Interviewer: What surface does the binder cover on this polymerase beta nucleotidyltransferase domain-containing protein from Clostridia?

Designer: It spans hydrophobic side chains on helices and a neighboring acidic stretch of loop and strand. All structures and binding effects here are computed predictions, not measurements.

Interviewer: The target sequence is: MVDVAVRSQIEHIAREYAKLISKEMKVEGVYLFGSYVKGDYSEDSDIDIAVISDEFVGDIIEDTFKLMKLRRKVDNRIEPHPIKKNDLNEPFIKEILGKSLRID

The starting binder, a nanobody numbered sequentially along its chain, is: QVQLQESGGGLVQAGDSLRLSCTTSGSTRGFPGMGWFRQAPGEEREFGASIRVSGRTKYADSVKGRFTISRDNAKNTVYLQMNSLKAEDTAVYYCAASRLSSNLPRGAYQYWGQGTQVTVSS

Folding the sequences together gives this model.
Amino acid sequence: MVDVAVRSQIEHIAREYAKLISKEMKVEGVYLFGSYVKGDYSEDSDIDIAVISDEFVGDIIEDTFKLMKLRRKVDNRIEPHPIKKNDLNEPFIKEILGKSLRID
Amino acid sequence: QVQLQESGGGLVQAGDSLRLSCTTSGSTRGFPGMGWFRQAPGEEREFGASIRVSGRTKYADSVKGRFTISRDNAKNTVYLQMNSLKAEDTAVYYCAASRLSSNLPRGAYQYWGQGTQVTVSS
């Protein structure tokens, strides 16, 4: 909240990451959530980024590592969250995305 | 369909070590967020430790430096290595899993194991 410069830096990082992902796959949406959106972050906090795509195979480990390869070019604090479009109707996922910032 | 099964609990003496395991089964090949919670008699279930797909971990202050969470994605298993155990670590330990890799509170974990008892005698 009081650290507007930190929030702006994190949003910039997330947008750069979203650009890289979009070059590699068809993306339905990219969202920033977690502590940097809620304001309870620390220097060791993850940058939680949800990536929505039907190109994910549905194995959370495999899909996450695919996204982790791309974060090396941006910021290693990024924690990517692959989400298939069909999962958007899950109540927990809807709740988290409702409290998130769309960045793509 | 998703089931989490804890194992490795037991009775030990203060100062001892114990390793808990939690194996996931069902249609999923793992979860982005996994954690361990514990509940002492008459108390609320409290956060102990969490680990993400990336390997990043978080610990409650009460267990930092003594407990280590790890995961083996090939075996769909998460571990809790508990060293320098104290009487106040006596609790039922629950494995938990989340659809998003997050350090959110208890309500962020959708799947829970049945628990394994850890008892530390003085």

Each candidate is compared with the parent, the best design so far. If the binder carries Q110Y in CDR3, is binding predicted to get stronger?

Designer: No, it is predicted to weaken. Q110 rests against the target's F92. Tyrosine keeps that contact and adds a hydrogen bond to the F92 backbone, so the contacts don't explain the loss.

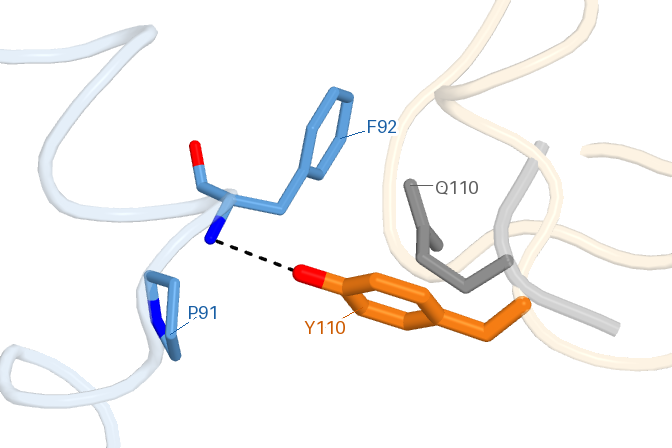
Q110Y beside target P91 and F92, with the old side chain gray, the new one orange and target residues blue. In every panel, a dashed line is a polar contact in that particular model; the text follows the consensus of the predictions, so the two can differ.

Interviewer: What happens to affinity with S101R, also in CDR3?

Designer: Predicted affinity falls. The backbone of S101 hydrogen-bonds to target H81, while arginine only grazes F33, D48 and H81. Its bulk may push the loop out of position.

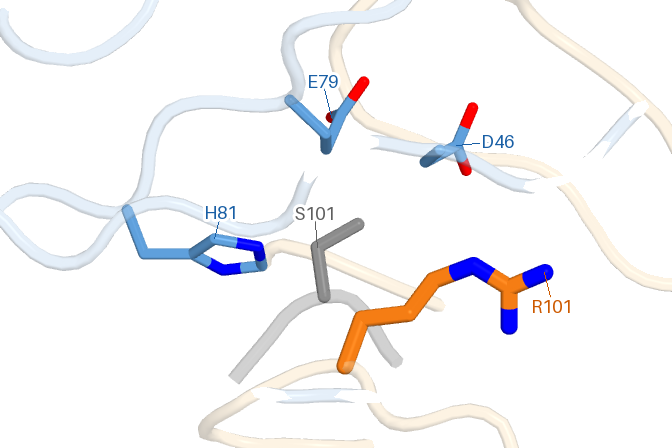
S101R with target D46, E79 and H81.

Interviewer: Following R56Y and L100D together, how does the binder compare with the parent?

Designer: It is predicted to bind far worse. In CDR2, R56 forms salt bridges with target D46 and E79, and in CDR3, L100 nestles against H81, I83, F92 and I96. The candidate has no reliable pose. Removing a paired charge and putting a carboxylate on a greasy patch could both be costly, but their effects can't be separated.

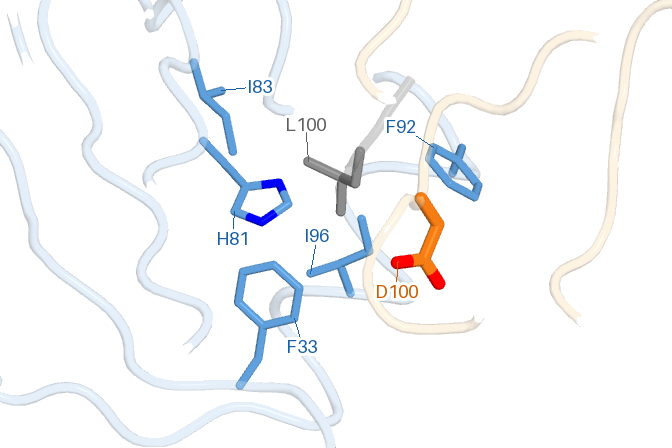
L100D with target H81, I83, F92 and I96.

Interviewer: Before I order R52Y in CDR2, does it hurt binding?

Designer: Yes, modelled binding suffers. R52 bridges to target D46 and D48 and lies against E79. Tyrosine retains only the E79 contact, which suggests this acidic cluster needs a positive partner.

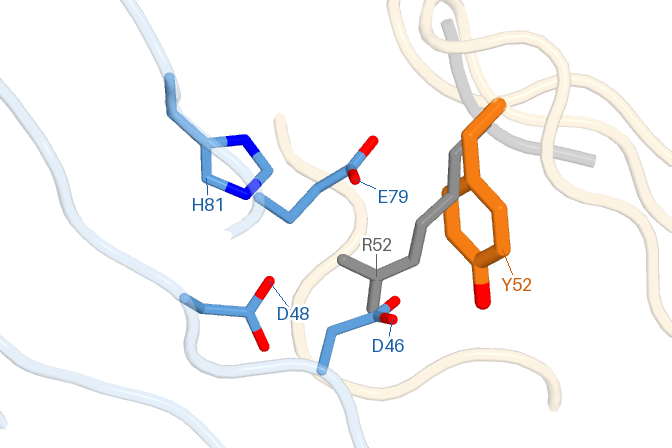
R52Y among target D46, D48, E79 and H81.

Interviewer: Evaluate R29K in CDR1: better, worse or equivalent?

Designer: Equivalent, by prediction. Lysine gives up arginine's packing on target D59 but preserves their salt bridge, so charge may be enough here. The parent keeps R29.

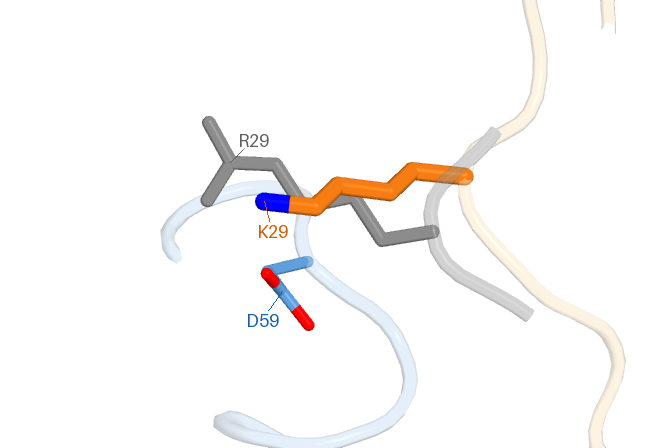
R29K beside target D59.

Interviewer: R52E with S98T: keep or toss?

Designer: Toss; predicted binding worsens, and the pose becomes uncertain. Glutamate replaces the arginine that pairs with target D46 and D48, plausibly turning attraction into repulsion. S98 in CDR3 only brushes F92, though its mutation may contribute too.

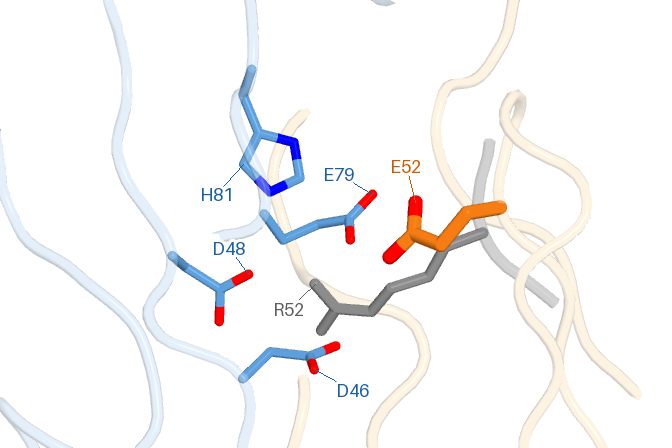
R52E with target D46, D48, E79 and H81.

Interviewer: Would F31Y in CDR1 strengthen binding?

Designer: No, it is expected to stay about the same. Either ring makes only glancing contact with target I60. The binder's R99 gains packing on I93, without evident benefit, so the parent stands.

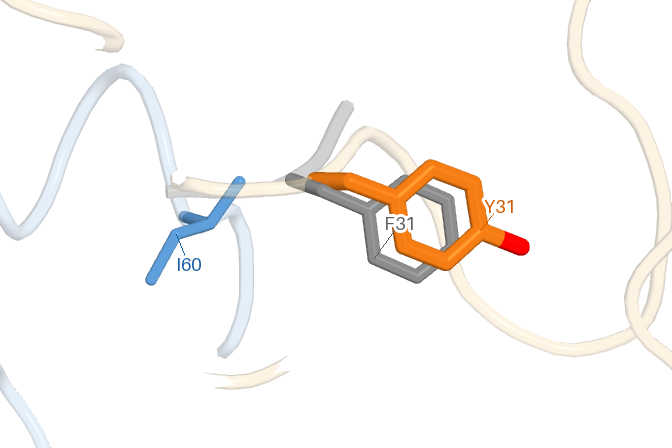
F31Y near target I60.

Interviewer: What does S54R in CDR2 do to affinity?

Designer: Predicted affinity falls sharply. The small serine fits against target M68 and hydrogen-bonds to E79. With arginine, the complex has no dependable pose. I suspect too little room, and perhaps repulsion from the target's nearby R71.

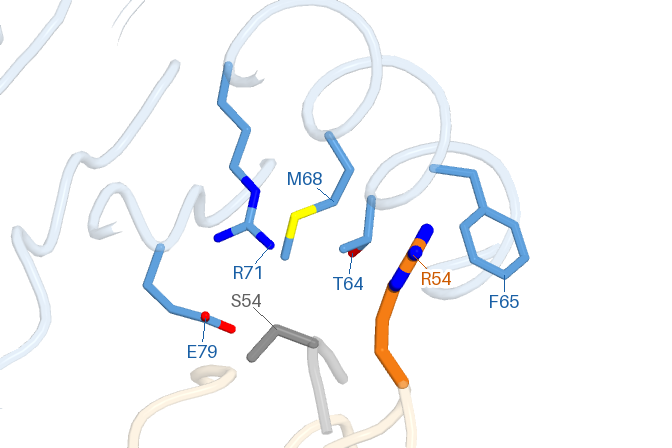
S54R with target F65, M68, R71 and E79.

Interviewer: How does Q110R compare with the parent?

Designer: It binds worse in the model. Glutamine's packing on target F92 disappears, and arginine merely skims E90 without forming a salt bridge. Both replacements are larger than glutamine, so size may matter.

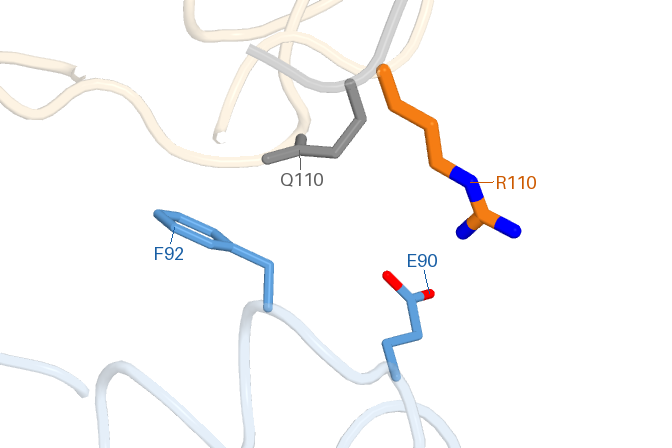
Q110R near target E90 and F92.

Interviewer: Does combining P32L and R99N hurt binding?

Designer: Yes, it is predicted to suffer. In the parent, P32 in CDR1 leans on target I60, and R99 in CDR3 pairs with D87 and E90. Leucine adds bulk and asparagine removes a charge, but with no trustworthy pose I can't blame either alone.

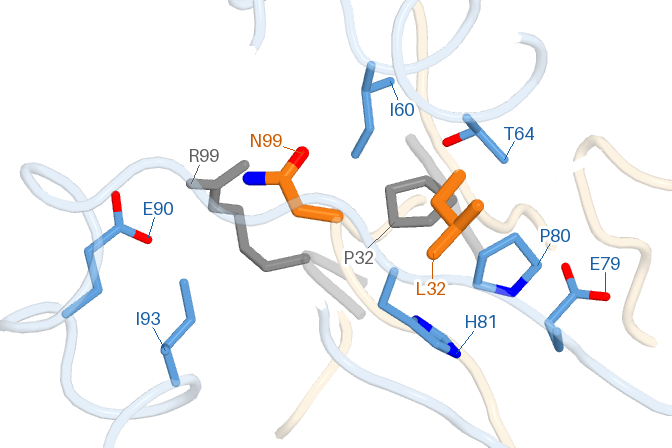
P32L and R99N with target I60, H81, E90 and I93.

Interviewer: Is L104V in CDR3 better, worse or equivalent?

Designer: Equivalent in predicted binding. Leucine sits at the fringe of target K38, F92 and I96, and the shorter valine makes no consistent contact. Apparently little is lost, and the parent is unchanged.

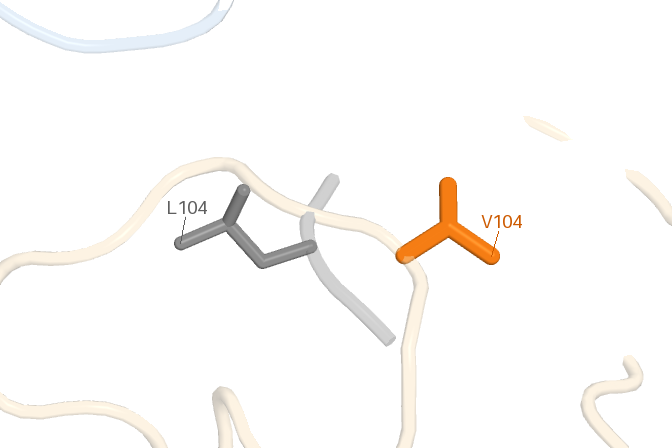
L104V, with the old binder laid onto the new pose and no target residue close enough to draw.

Interviewer: P32G on its own: keep or toss?

Designer: Keep; predicted binding improves. Proline's packing on target I60 dwindles to a light touch, and the binder's S54 loses its packing on M68, so contacts don't account for the gain. Glycine may let CDR1 settle more comfortably. This candidate becomes the parent.

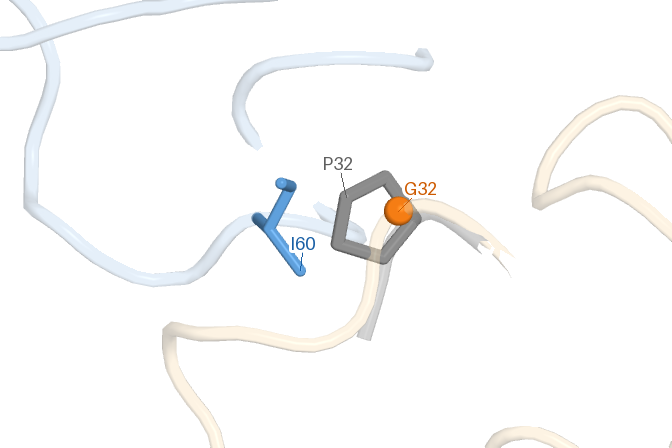
P32G beside target I60.

Interviewer: If that parent carries R56Y alone, does binding get stronger?

Designer: No, the prediction is that it weakens. In this parent, R56 lies against target D46 and forms a salt bridge with it. Tyrosine only brushes D44 and D46, so an uncharged ring seems a poor match for this acidic loop.

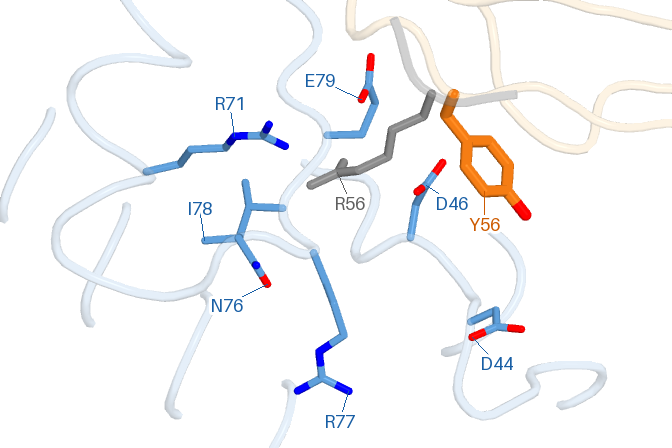
R56Y with target D44, D46, R77 and E79.

Interviewer: What happens to affinity when R99Y is introduced?

Designer: Computed affinity holds steady. The salt bridges to target D87 and E90 vanish, and tyrosine finds no lasting contact. Meanwhile, the binder's R29 gains a hydrogen bond to the backbone of target P82, and S54 packs on M68 again, which may compensate. The parent keeps R99.

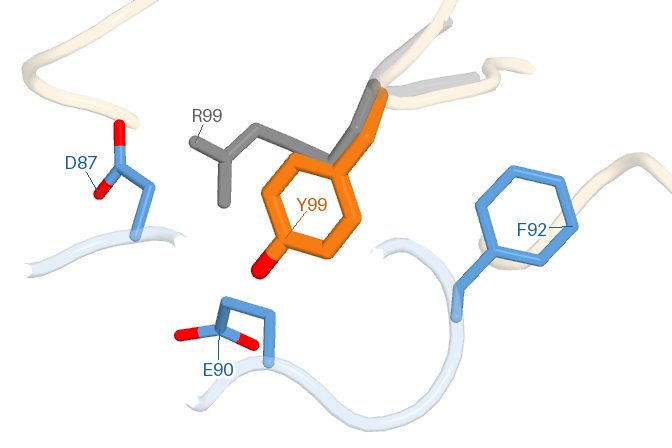
R99Y near target D87, E90 and F92.

Interviewer: How does R56Q with L100I compare?

Designer: It is predicted to bind far worse than the parent. Glutamine loses the salt bridge to target D46, hardly reaching it or E79. Isoleucine keeps leucine's contacts with H81, I83, F92 and I96 but misses I93. The binder's R29 also trades its bridge to D87 for packing on D59. The lost charge at 56 probably contributes, but neither mutation is isolated.

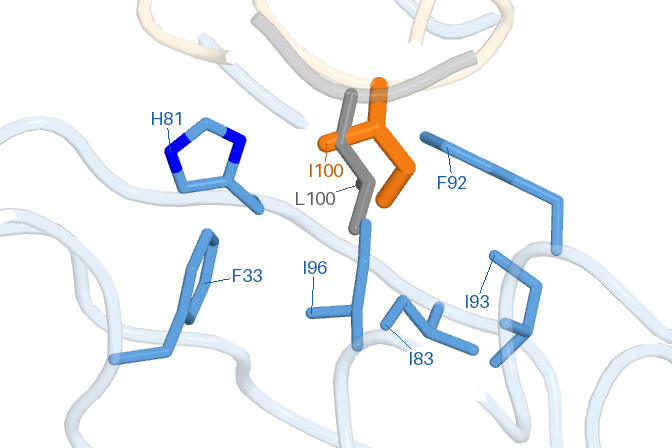
L100I against target H81, I83, F92, I93 and I96.

Interviewer: Before I order N103Q in CDR3, does it hurt?

Designer: No, it is essentially neutral in the prediction. Both amides just graze target D46, so the extra length seems to buy nothing. N103 stays.

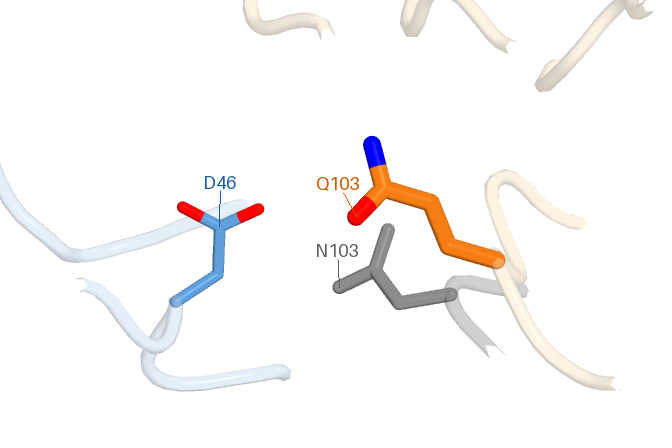
N103Q near target D46.

Interviewer: Evaluate S54K: better, worse or equivalent?

Designer: Worse, as modelled. Lysine packs on target F65 and M68 but gives up serine's hydrogen bond to E79. The binder's R52 also loses its bridge to D48, and both R52 and R56 stop packing on D46. As with arginine, a long positive side chain seems to disturb the fit of CDR2.

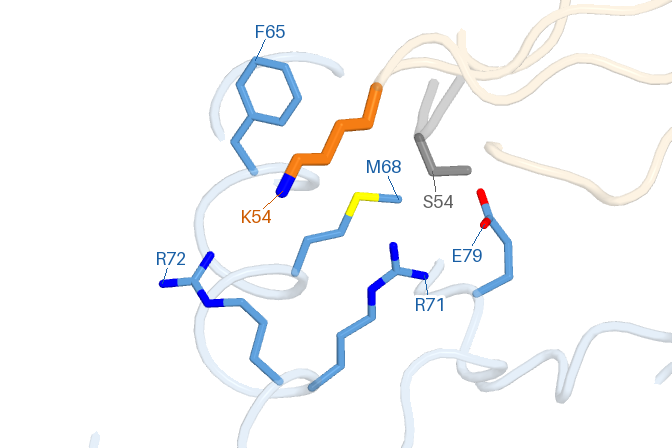
S54K with target F65, M68, R71 and E79.

Interviewer: T28K with S101G: keep or toss?

Designer: Keep; binding is predicted to improve. Position 28 in CDR1 shifts its faint contact from target D59 to G58, while position 101 only grazes H81 before and after. Elsewhere, the binder's R29 gains packing on G58 and K84, and V53 on I60, while L100 stops packing on H81. The loops may be reseating, but neither mutation can take sole credit. Both carry forward.

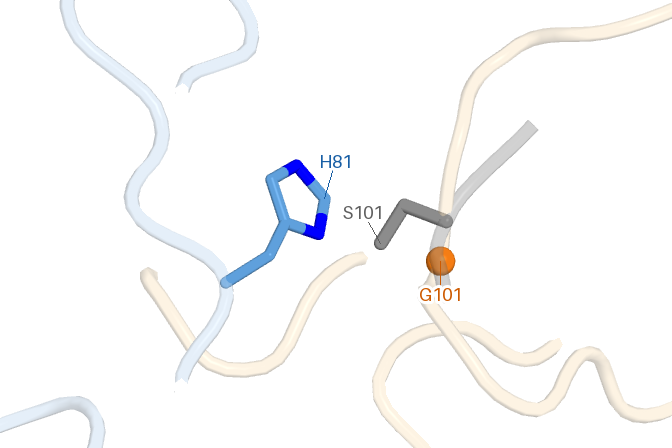
S101G beside target H81.

Interviewer: Which design is best overall?

Designer: That candidate, carrying T28K, P32G and S101G. It is predicted to bind far better than the start, with moderate confidence in its interface.

Its sequence is: QVQLQESGGGLVQAGDSLRLSCTTSGSKRGFGGMGWFRQAPGEEREFGASIRVSGRTKYADSVKGRFTISRDNAKNTVYLQMNSLKAEDTAVYYCAASRLGSNLPRGAYQYWGQGTQVTVSS

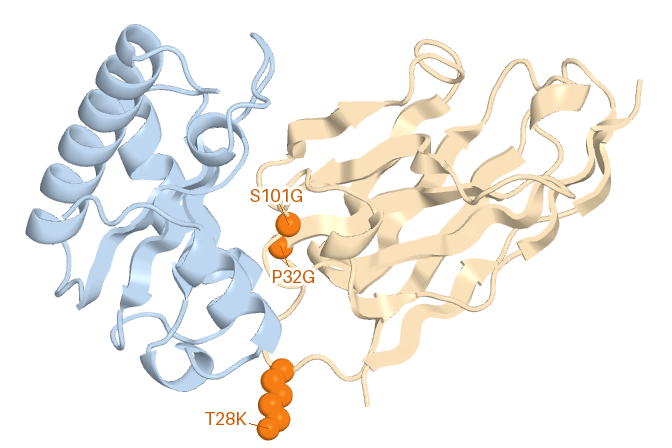
The final complex, with the target pale blue, the binder pale orange and side chains that differ from the start as orange spheres.

Interviewer: What does this target want from a binder?

Designer: The predictions favor arginines at binder positions 52 and 56, facing the target's acidic cluster of D46, D48 and E79. Between them, they favor a small serine at 54, hydrogen-bonded to E79. Hydrophobic contact comes from the binder's V53 on I60, I61 and T64, and from L100 on I83, F92, I93 and I96, though neither position is varied alone. Glutamine at 110 suits F92 better than either larger replacement.

The binder's R29 and R99 pair with target D87 in the final model, but both tolerate a substitution in earlier parents. Glycine is favored at 32, and glycine at 101 in combination with lysine at 28, while the fringe mutations at 31, 103 and 104 change little. The predictions argue against removing the positive charge at 52 or 56, and against crowding 54 or 101 with a long, positive side chain.